A leucine on a helix of MobB, met by both framework and loops of a starting nanobody, is the landmark of this site. The target is molybdopterin-guanine dinucleotide biosynthesis protein MobB from Halalkalibacter wakoensis. Every structure and outcome here is computed, and none is measured.

Target: MGQHRRILQVVGYQNSGKTTLMETLISRCSELGMKVATVKHHGHATPQTNEATGKDSVRHQQAGADMTAVEGGGSLQIHVKQPSWSLDDILKLYENFSPDVILVEGFKKAPYPKVVLLRGEEDVSLIETATNIECVITWGNVQSMQAQRHSFPIFSINSPSTYTDYILQKLSDEK

Starting nanobody: QVQLVESGGGLVQPGRSLRLSCAASGYTFSRRWMAWYRQAPGKQRELVASIGDSGNIYYADSVKGRFTISRDNGKNTVYLQMNSLKPEDTAVYYCNVILQDYWGQGTQVTVSS

Predicted starting complex, target first:
């Protein structure tokens, strides 16, 4: 049976650069021919809009459907409403598609390998509570953070080729 | 200490076929994403085809329908079957573990009348 072998989380507070790093990693993996899946934790309970292809399925949802799907041209959009969704629930759904890499924006408390983005010293508590950190990228002073010894490297946001190469290398390594 | 050894290159006429092989050692082959790249003189190295541990396959647009990548995990070998060869396929072909700096010496493919 297939299992996900390459899962990486990108975590940080709002405006820490998560989406930019996600886009960079998606692009790099896609250019290598990898089948890329993504997950984003969105803190709102508000449904996402499906403007171009979802008008009739929005009517189905409004009529009470708990699950709706729209297929066209090889594109599938699924909306599933239930009381809660865990990251593991979503990863299990992705098993049906055999992605080569799953990139996750957020889900700070999940146990998967993660890159932590810090806006500065105000965000340092993320390092203290996060598990399975592969590296930290900071907008702040790298030297002040290196004064406390860590099992993971710390990069400046201003060295994107350096930390991107490091992250991709760790993503390719087997456990 | 990863070793990759490419073979199967040569001089062929347009429209003919070649099969490249890449023998790999020193790592867990079945769990690696493997690729063929090529580099023509004066050009950047480009991805030709890749094959993942889950079986997902990628081809560059320039080779789709003509080239087939495959792997034999029992032999730790990746293959590139190149059919309907064209002069523009002339290049040194390299096997690589994707996202790793493990390269062999490559194998020359020359397609010429």
């Amino acid at each position: 049976m297939g299992q996900h072998r390459r899962i990486l989380q990108v975590v940080g507070y709002q405006n820490s650069g998560k989406t930019t790093l996600m886009e960079t990693l998606i692009s790099r993996c896609s250019e290598l021919g990898m089948k890329v899946a993504t997950v984003k934790h969105h803190g709102h309970a508000t449904p996402q809009t499906n403007e171009a292809t979802g008008k009739d399925s929005v009517r189905h949802q409004q009529a009470g459907a708990d699950m709706t799907a729209v297929e066209g041209g090889g594109s599938l959009q699924i909306h599933v409403k239930q009381p809660s969704w865990s990251l593991d629930d979503i990863l299990k759904l992705y098993e049906n598609f055999s992605p080569d890499v799953i990139l996750v924006e957020g889900f700070k408390k999940a146990p998967y390998p993660k890159v932590v983005l810090l806006r500065g010293e105000e965000d340092v508590s993320l390092i203290e509570t996060a598990t399975n950190i592969e590296c930290v990228i900071t907008w702040g002073n790298v030297q002040s953070m290196q004064a406390q010894r860590h099992s993971f490297p710390i990069f400046s946001i201003n060295s994107p080729s350096t930390y991107t190469d490091y992250i991709l290398q760790k993503l390719s390594d087997e456990k | 200490q990863v070793q990759l050894v490419e073979s199967g290159g040569g001089l062929v006429q347009p429209g003919r076929s070649l099969r490249l092989s890449c023998a790999a050692s020193g790592y867990t082959f079945s769990r690696r994403w493997m690729a063929w790249y090529r580099q023509a003189p004066g050009k950047q190295r480009e991805l030709v085809a890749s094959i993942g541990d889950s079986g997902n396959i990628y081809y560059a647009d320039s080779v789709k329908g003509r080239f087939t990548i495959s792997r034999d995990n029992g032999k730790n070998t990746v293959y590139l079957q190149m059919n309907s060869l064209k002069p523009e396929d002339t290049a040194v072909y390299y096997c690589n573990v994707i996202l790793q700096d493990y390269w062999g010496q490559g194998t020359q493919v020359t397609v010429s009348s």

Numbering is sequential along each chain, not by antibody convention. Every edit is made to the binder, on the template: the best design so far.

## Trial 1

Problem: Tryptophan 33 to aspartate accompanies leucine 99 to tyrosine. In CDR1, Trp33 packs against target Met34 and Asp100; in CDR3, Leu99 meets target Leu32, Met34, Leu168 and Ser172. What follows?

Solution: The pair is expected to hurt greatly and is dropped. No reliable pose emerges. Aspartate may repel target Asp100, or tyrosine's hydroxyl may suit the greasy patch poorly.

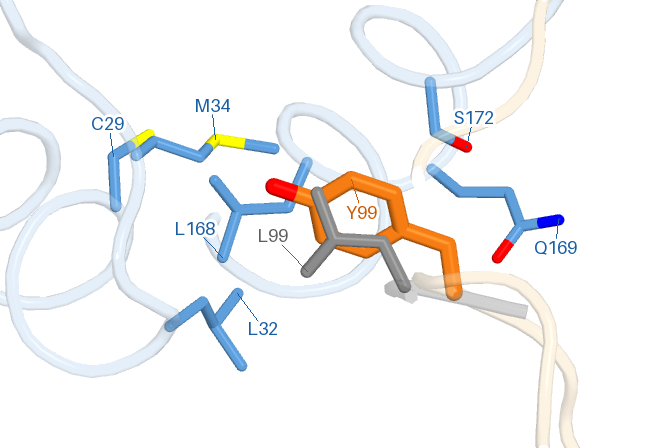
Leucine 99 to tyrosine, overlaid on the earlier pose near target Leu32, Met34 and Leu168, with the old side chain gray, the new orange and the target blue. Each close-up shows one of several predicted models, with close polar atoms joined by dashes; the description keeps to bonds found in a majority of the models.

## Trial 2

Problem: Leu99 sits on that same patch, and Tyr58 in CDR2 rests on target Gly33. What do tyrosine 58 to phenylalanine and leucine 99 to phenylalanine do?

Solution: Together they are predicted to improve binding, and both enter the template. Phe58 still meets Gly33, while Phe99 adds target Arg28 and Cys29, though binder Arg32 loses a hydrogen bond. The larger ring plausibly fills the patch better, but this trial cannot divide the credit.

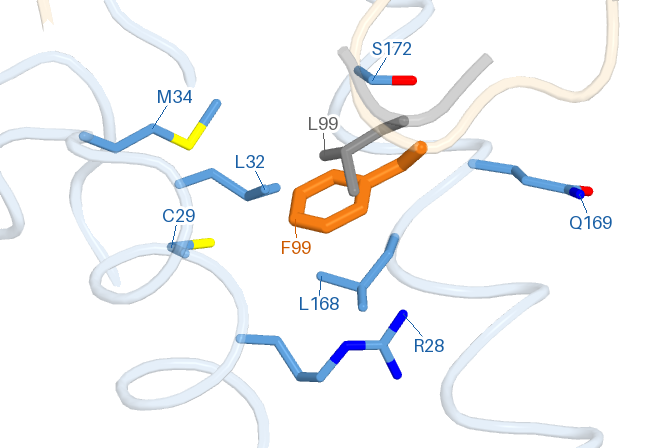
Leucine 99 to phenylalanine, among target Arg28, Cys29, Leu32, Met34 and Leu168.

## Trial 3

Problem: Asn56 in CDR2 packs against and hydrogen-bonds to target Asp100; Tyr102 in CDR3 has no lasting contact. How do asparagine 56 to glutamine and tyrosine 102 to arginine fare?

Solution: Predicted binding barely moves, so the template stays. Gln56 repeats the amide's contacts and Arg102 finds no steady partner, which may explain the tie.

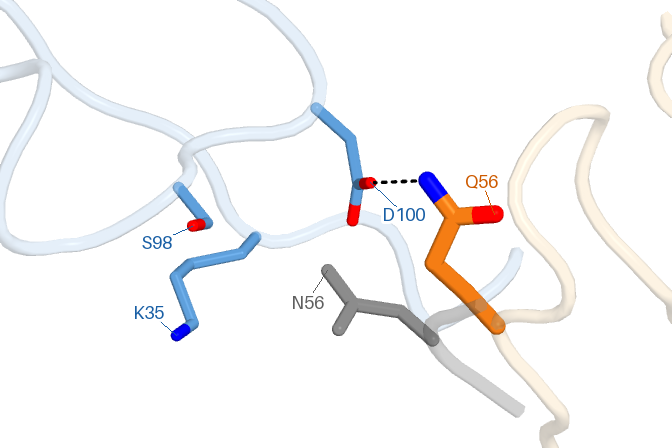
Asparagine 56 to glutamine, beside target Lys35, Ser98 and Asp100.

## Trial 4

Problem: Tyr27 in CDR1 grazes target Asp173, and Phe99 covers the patch around target Leu32. What comes of tyrosine 27 to glycine with phenylalanine 99 to tyrosine?

Solution: This variant is expected to be a far weaker binder and is discarded. Its placement is uncertain. Tyr99 has now featured in two large losses, casting suspicion on burying its hydroxyl, though glycine could also loosen CDR1.

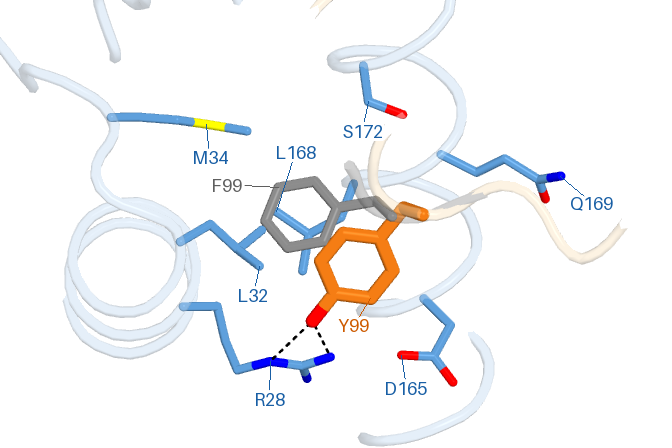
Phenylalanine 99 to tyrosine, near target Leu32, Met34 and Leu168.

## Trial 5

Problem: Arg32 in CDR1 forms a salt bridge with target Asp173, while Phe99 lies on the hydrophobic patch. What about arginine 32 to tyrosine with phenylalanine 99 to leucine?

Solution: The edits are predicted to impair binding severely, and neither is kept. There is no dependable pose. Since the starting design docks with Leu99, the bulky ring at 32 may contribute, but neither edit is isolated.

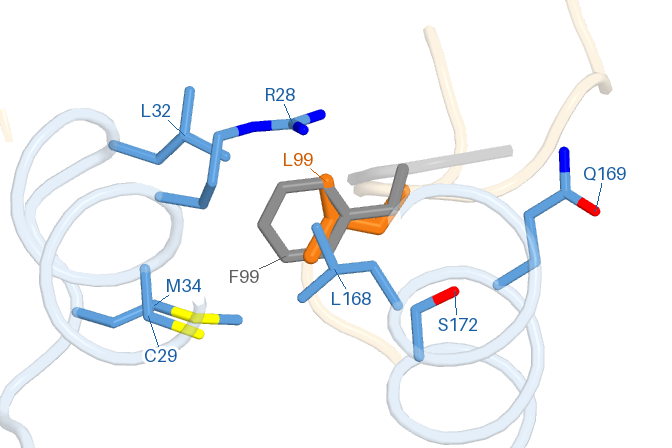
Phenylalanine 99 to leucine, overlaid on the earlier pose near target Cys29, Leu32 and Met34.

## Trial 6

Problem: Arg31 in CDR1 hydrogen-bonds to target His4 and, through its backbone, to target Arg6. Tyr102 lacks steady contacts. What happens with arginine 31 to proline and tyrosine 102 to lysine?

Solution: Predicted binding falls sharply, leaving the template as it is. No convincing pose remains. Position 102 accepted a positive charge in trial 3, so proline, which restricts the backbone and lacks an amide hydrogen, is the likelier cause.

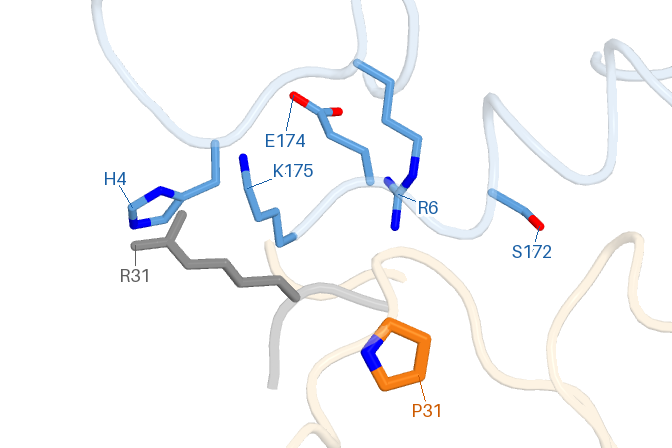
Arginine 31 to proline, overlaid on the earlier pose near target His4, Arg6 and Glu174.

## Trial 7

Problem: Asn56 packs and hydrogen-bonds at target Asp100. What does asparagine 56 to arginine do alone?

Solution: It is expected to help, and joins the template. Arg56 forms a salt bridge with Asp100, hydrogen-bonds to the target's Ser98 backbone, and packs on Asp100 and target Lys35. Binder Asp53 also gains a salt bridge with target Arg5. These additions apparently outweigh the like charge of Lys35.

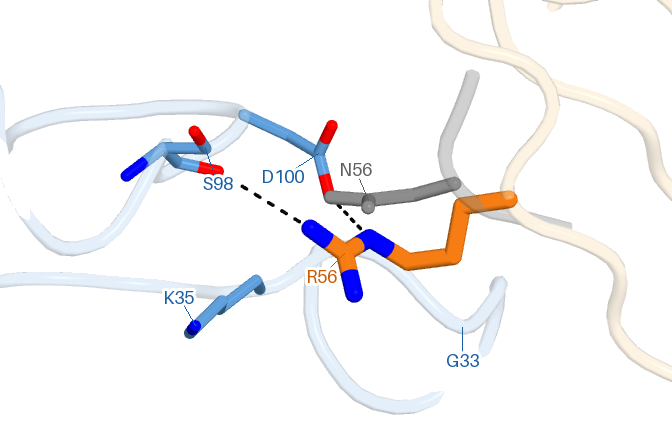
Asparagine 56 to arginine, among target Lys35, Ser98 and Asp100.

## Trial 8

Problem: Arg32 now hydrogen-bonds to the target's Ser172 backbone and leans on its Asp173. How does arginine 32 to threonine compare?

Solution: It is expected to make little difference and is not adopted. Thr32 only brushes target Arg6, and binder Asp53 loses its bridge to target Arg5. Arginine's contacts here seem dispensable.

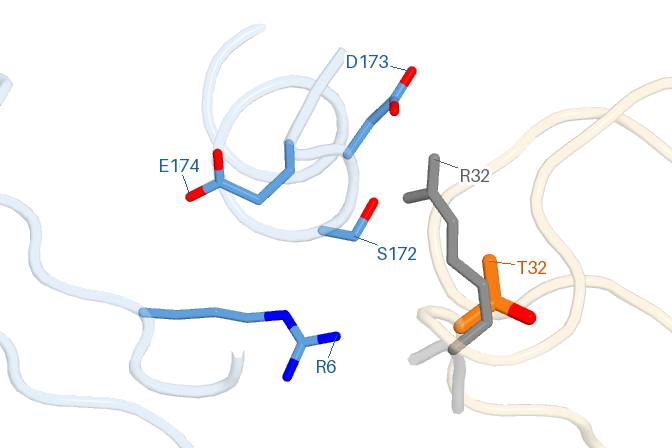
Arginine 32 to threonine, near target Arg6, Ser172 and Asp173.

## Trial 9

Problem: Arg31 lies near the like charge of target Arg5, its backbone bonded to target Arg6. Phe58 packs on target Leu32 and Gly33. What do arginine 31 to lysine and phenylalanine 58 to leucine bring?

Solution: The template stands, with predicted binding about level. Lys31 keeps the backbone bond and meets target Glu174, and Leu58 retains the ring's partners. Both appear to be adequate substitutes.

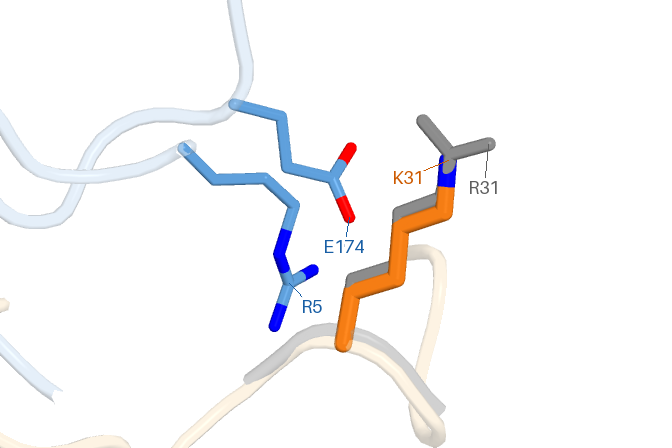
Arginine 31 to lysine, near target Arg5 and Glu174.

## Trial 10

Problem: Arg56 engages target Lys35, Ser98 and Asp100, and Phe58 covers target Leu32 and Gly33. What results from arginine 56 to lysine with phenylalanine 58 to leucine?

Solution: A much weaker binder is expected, so both edits are dropped. Leu58 keeps its contacts, as in trial 9. Lys56 retains only the salt bridge, losing the Ser98 bond and the packing on Asp100 that asparagine, glutamine and arginine all provide. Charge alone seems insufficient.

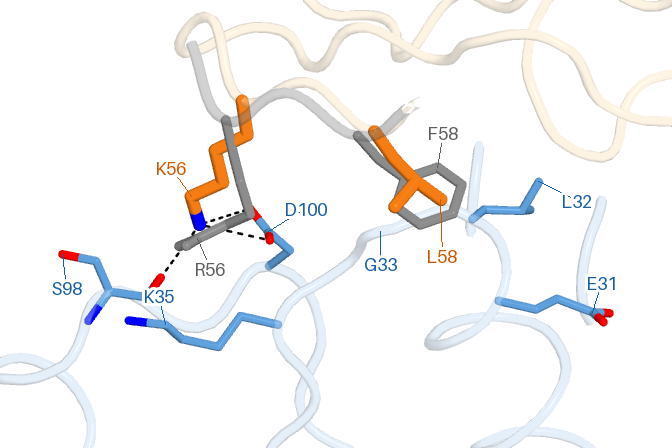
Arginine 56 to lysine and phenylalanine 58 to leucine, near target Leu32, Gly33, Ser98 and Asp100.

## Trial 11

Problem: Arg31 bonds through its backbone to target Arg6, and Trp33 spans target Gly33, Met34 and Asp100. What is the effect of arginine 31 to lysine with tryptophan 33 to histidine?

Solution: The pair is expected to hurt badly and is set aside. The pose becomes unreliable. Lys31 was tolerated in trial 9, which points to histidine, probably too small and polar to replace the indole.

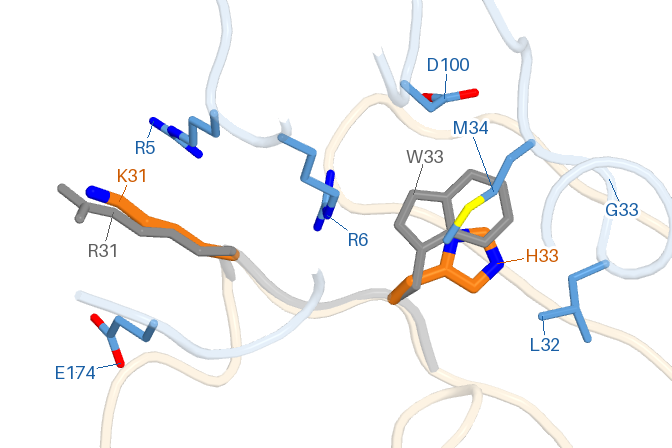
Tryptophan 33 to histidine and arginine 31 to lysine, overlaid on the earlier pose near target Arg6, Met34 and Asp100.

## Trial 12

Problem: Arg32 touches target Ser172 and Asp173. Asp53 in CDR2 forms salt bridges with target Arg5 and Arg6, close to the target's negative Asp100. How do arginine 32 to lysine and aspartate 53 to glutamate perform?

Solution: No real change is predicted, and the template remains. Lys32 makes only glancing contacts, Glu53 keeps the Arg6 bridge but nears target Glu174, and binder Arg31 loses its backbone bond. The contacts do not explain why these losses cost so little.

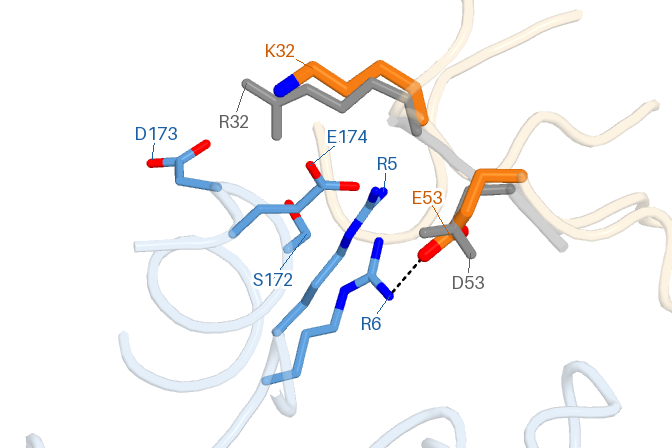
Aspartate 53 to glutamate and arginine 32 to lysine, near target Arg5, Arg6 and Glu174.

## Trial 13

Problem: Gly52 in CDR2 has no steady contact, while Arg56 engages target Lys35, Ser98 and Asp100. Where do glycine 52 to tyrosine and arginine 56 to asparagine lead?

Solution: The result is expected to be a stronger binder and becomes the template. Tyr52 hydrogen-bonds to the target's Leu32 backbone and packs on its Gly33, Met34 and Asp100. Binder Trp33 trades Gly33 and Asp100 for target Arg6, Leu171 and Ser172, while Asn56 hydrogen-bonds to target Ser98 and Asp100. Only Tyr52 distinguishes this design from the trial 2 template, so the gain probably comes from its filling unused space.

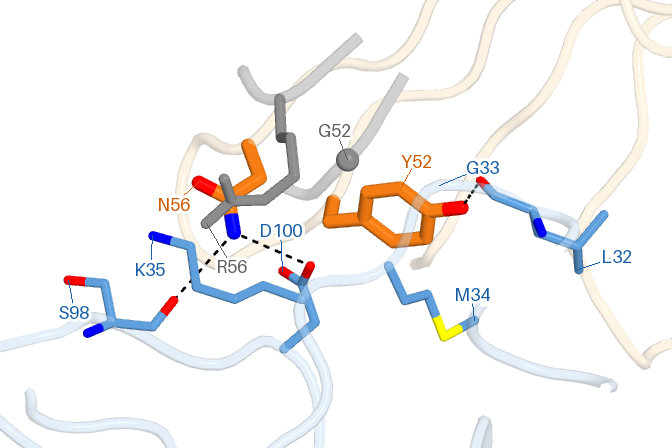
Glycine 52 to tyrosine and arginine 56 to asparagine, against target Leu32, Met34, Ser98 and Asp100.

## Trial 14

Problem: Phe99 contacts target Cys29, Leu32, Met34, Leu168 and Ser172. What does phenylalanine 99 to leucine do by itself?

Solution: It is predicted to impair binding, so Phe99 stays. Leucine no longer reaches Cys29 or Met34, suggesting that it underfills the patch.

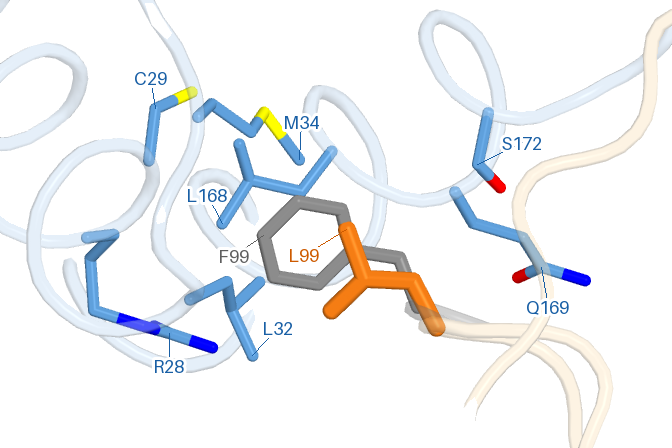
Phenylalanine 99 to leucine, among target Cys29, Leu32, Met34 and Leu168.

## Trial 15

Problem: Phe58 and Phe99 both pack against target Leu32. What follows from phenylalanine 58 to leucine with phenylalanine 99 to arginine?

Solution: The combination is expected to hurt heavily and is rejected. No trustworthy pose is found. Leu58 was tolerated in trial 9, so a charge forced onto the hydrophobic patch is the likelier cause.

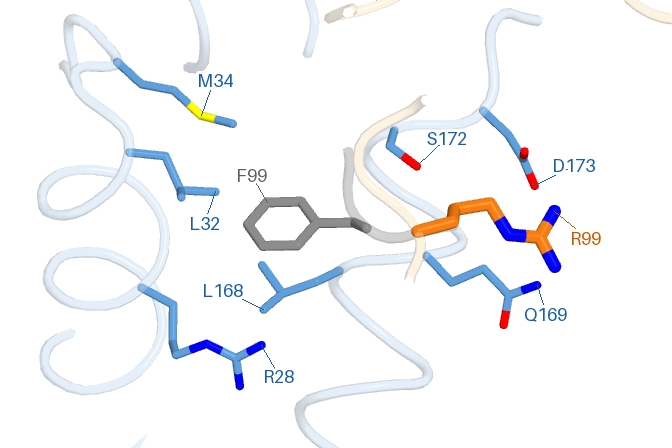
Phenylalanine 99 to arginine, overlaid on the earlier pose near target Leu32, Met34 and Leu168.

## What the target wants

The best design comes from trial 13 and differs from the start by Tyr52, Phe58 and Phe99. It has a confidently modelled interface and is expected to be a far stronger binder than the starting nanobody.

Final nanobody: QVQLVESGGGLVQPGRSLRLSCAASGYTFSRRWMAWYRQAPGKQRELVASIYDSGNIFYADSVKGRFTISRDNGKNTVYLQMNSLKPEDTAVYYCNVIFQDYWGQGTQVTVSS

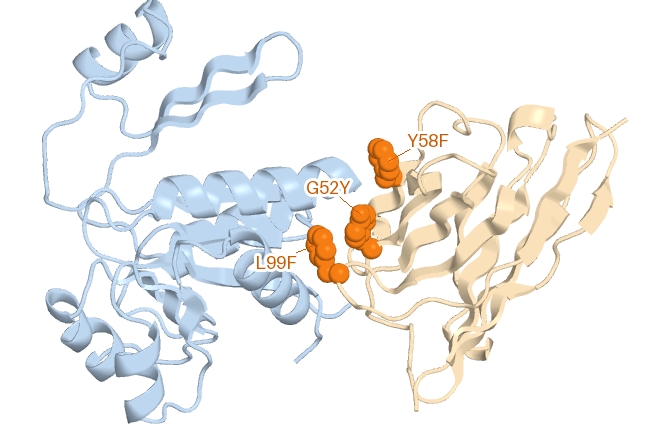
The whole final complex, target pale blue and binder pale orange, with side chains that differ from the start as orange spheres.

The predictions favor large rings around target Leu32 and Met34: binder Phe99 between the helices, Trp33 nearby, and Tyr52 packing while bonding to the target backbone. Position 58 accepts phenylalanine or leucine. Position 56 suits an amide or arginine that both packs against and bonds to target Asp100.

At the polar rim, the modelled binder keeps an acid at 53 facing target Arg6, a basic residue at 31 near target Glu174, and Gln100 hydrogen-bonding to target Gln169, Ser172 and Asp173. Position 32 tolerates threonine or lysine.

The predictions argue against shrinking Phe99. With less certainty, because these edits came in pairs, they also disfavor tyrosine or arginine at 99, smaller polar residues at 33, lysine at 56, proline at 31, tyrosine at 32 and glycine at 27.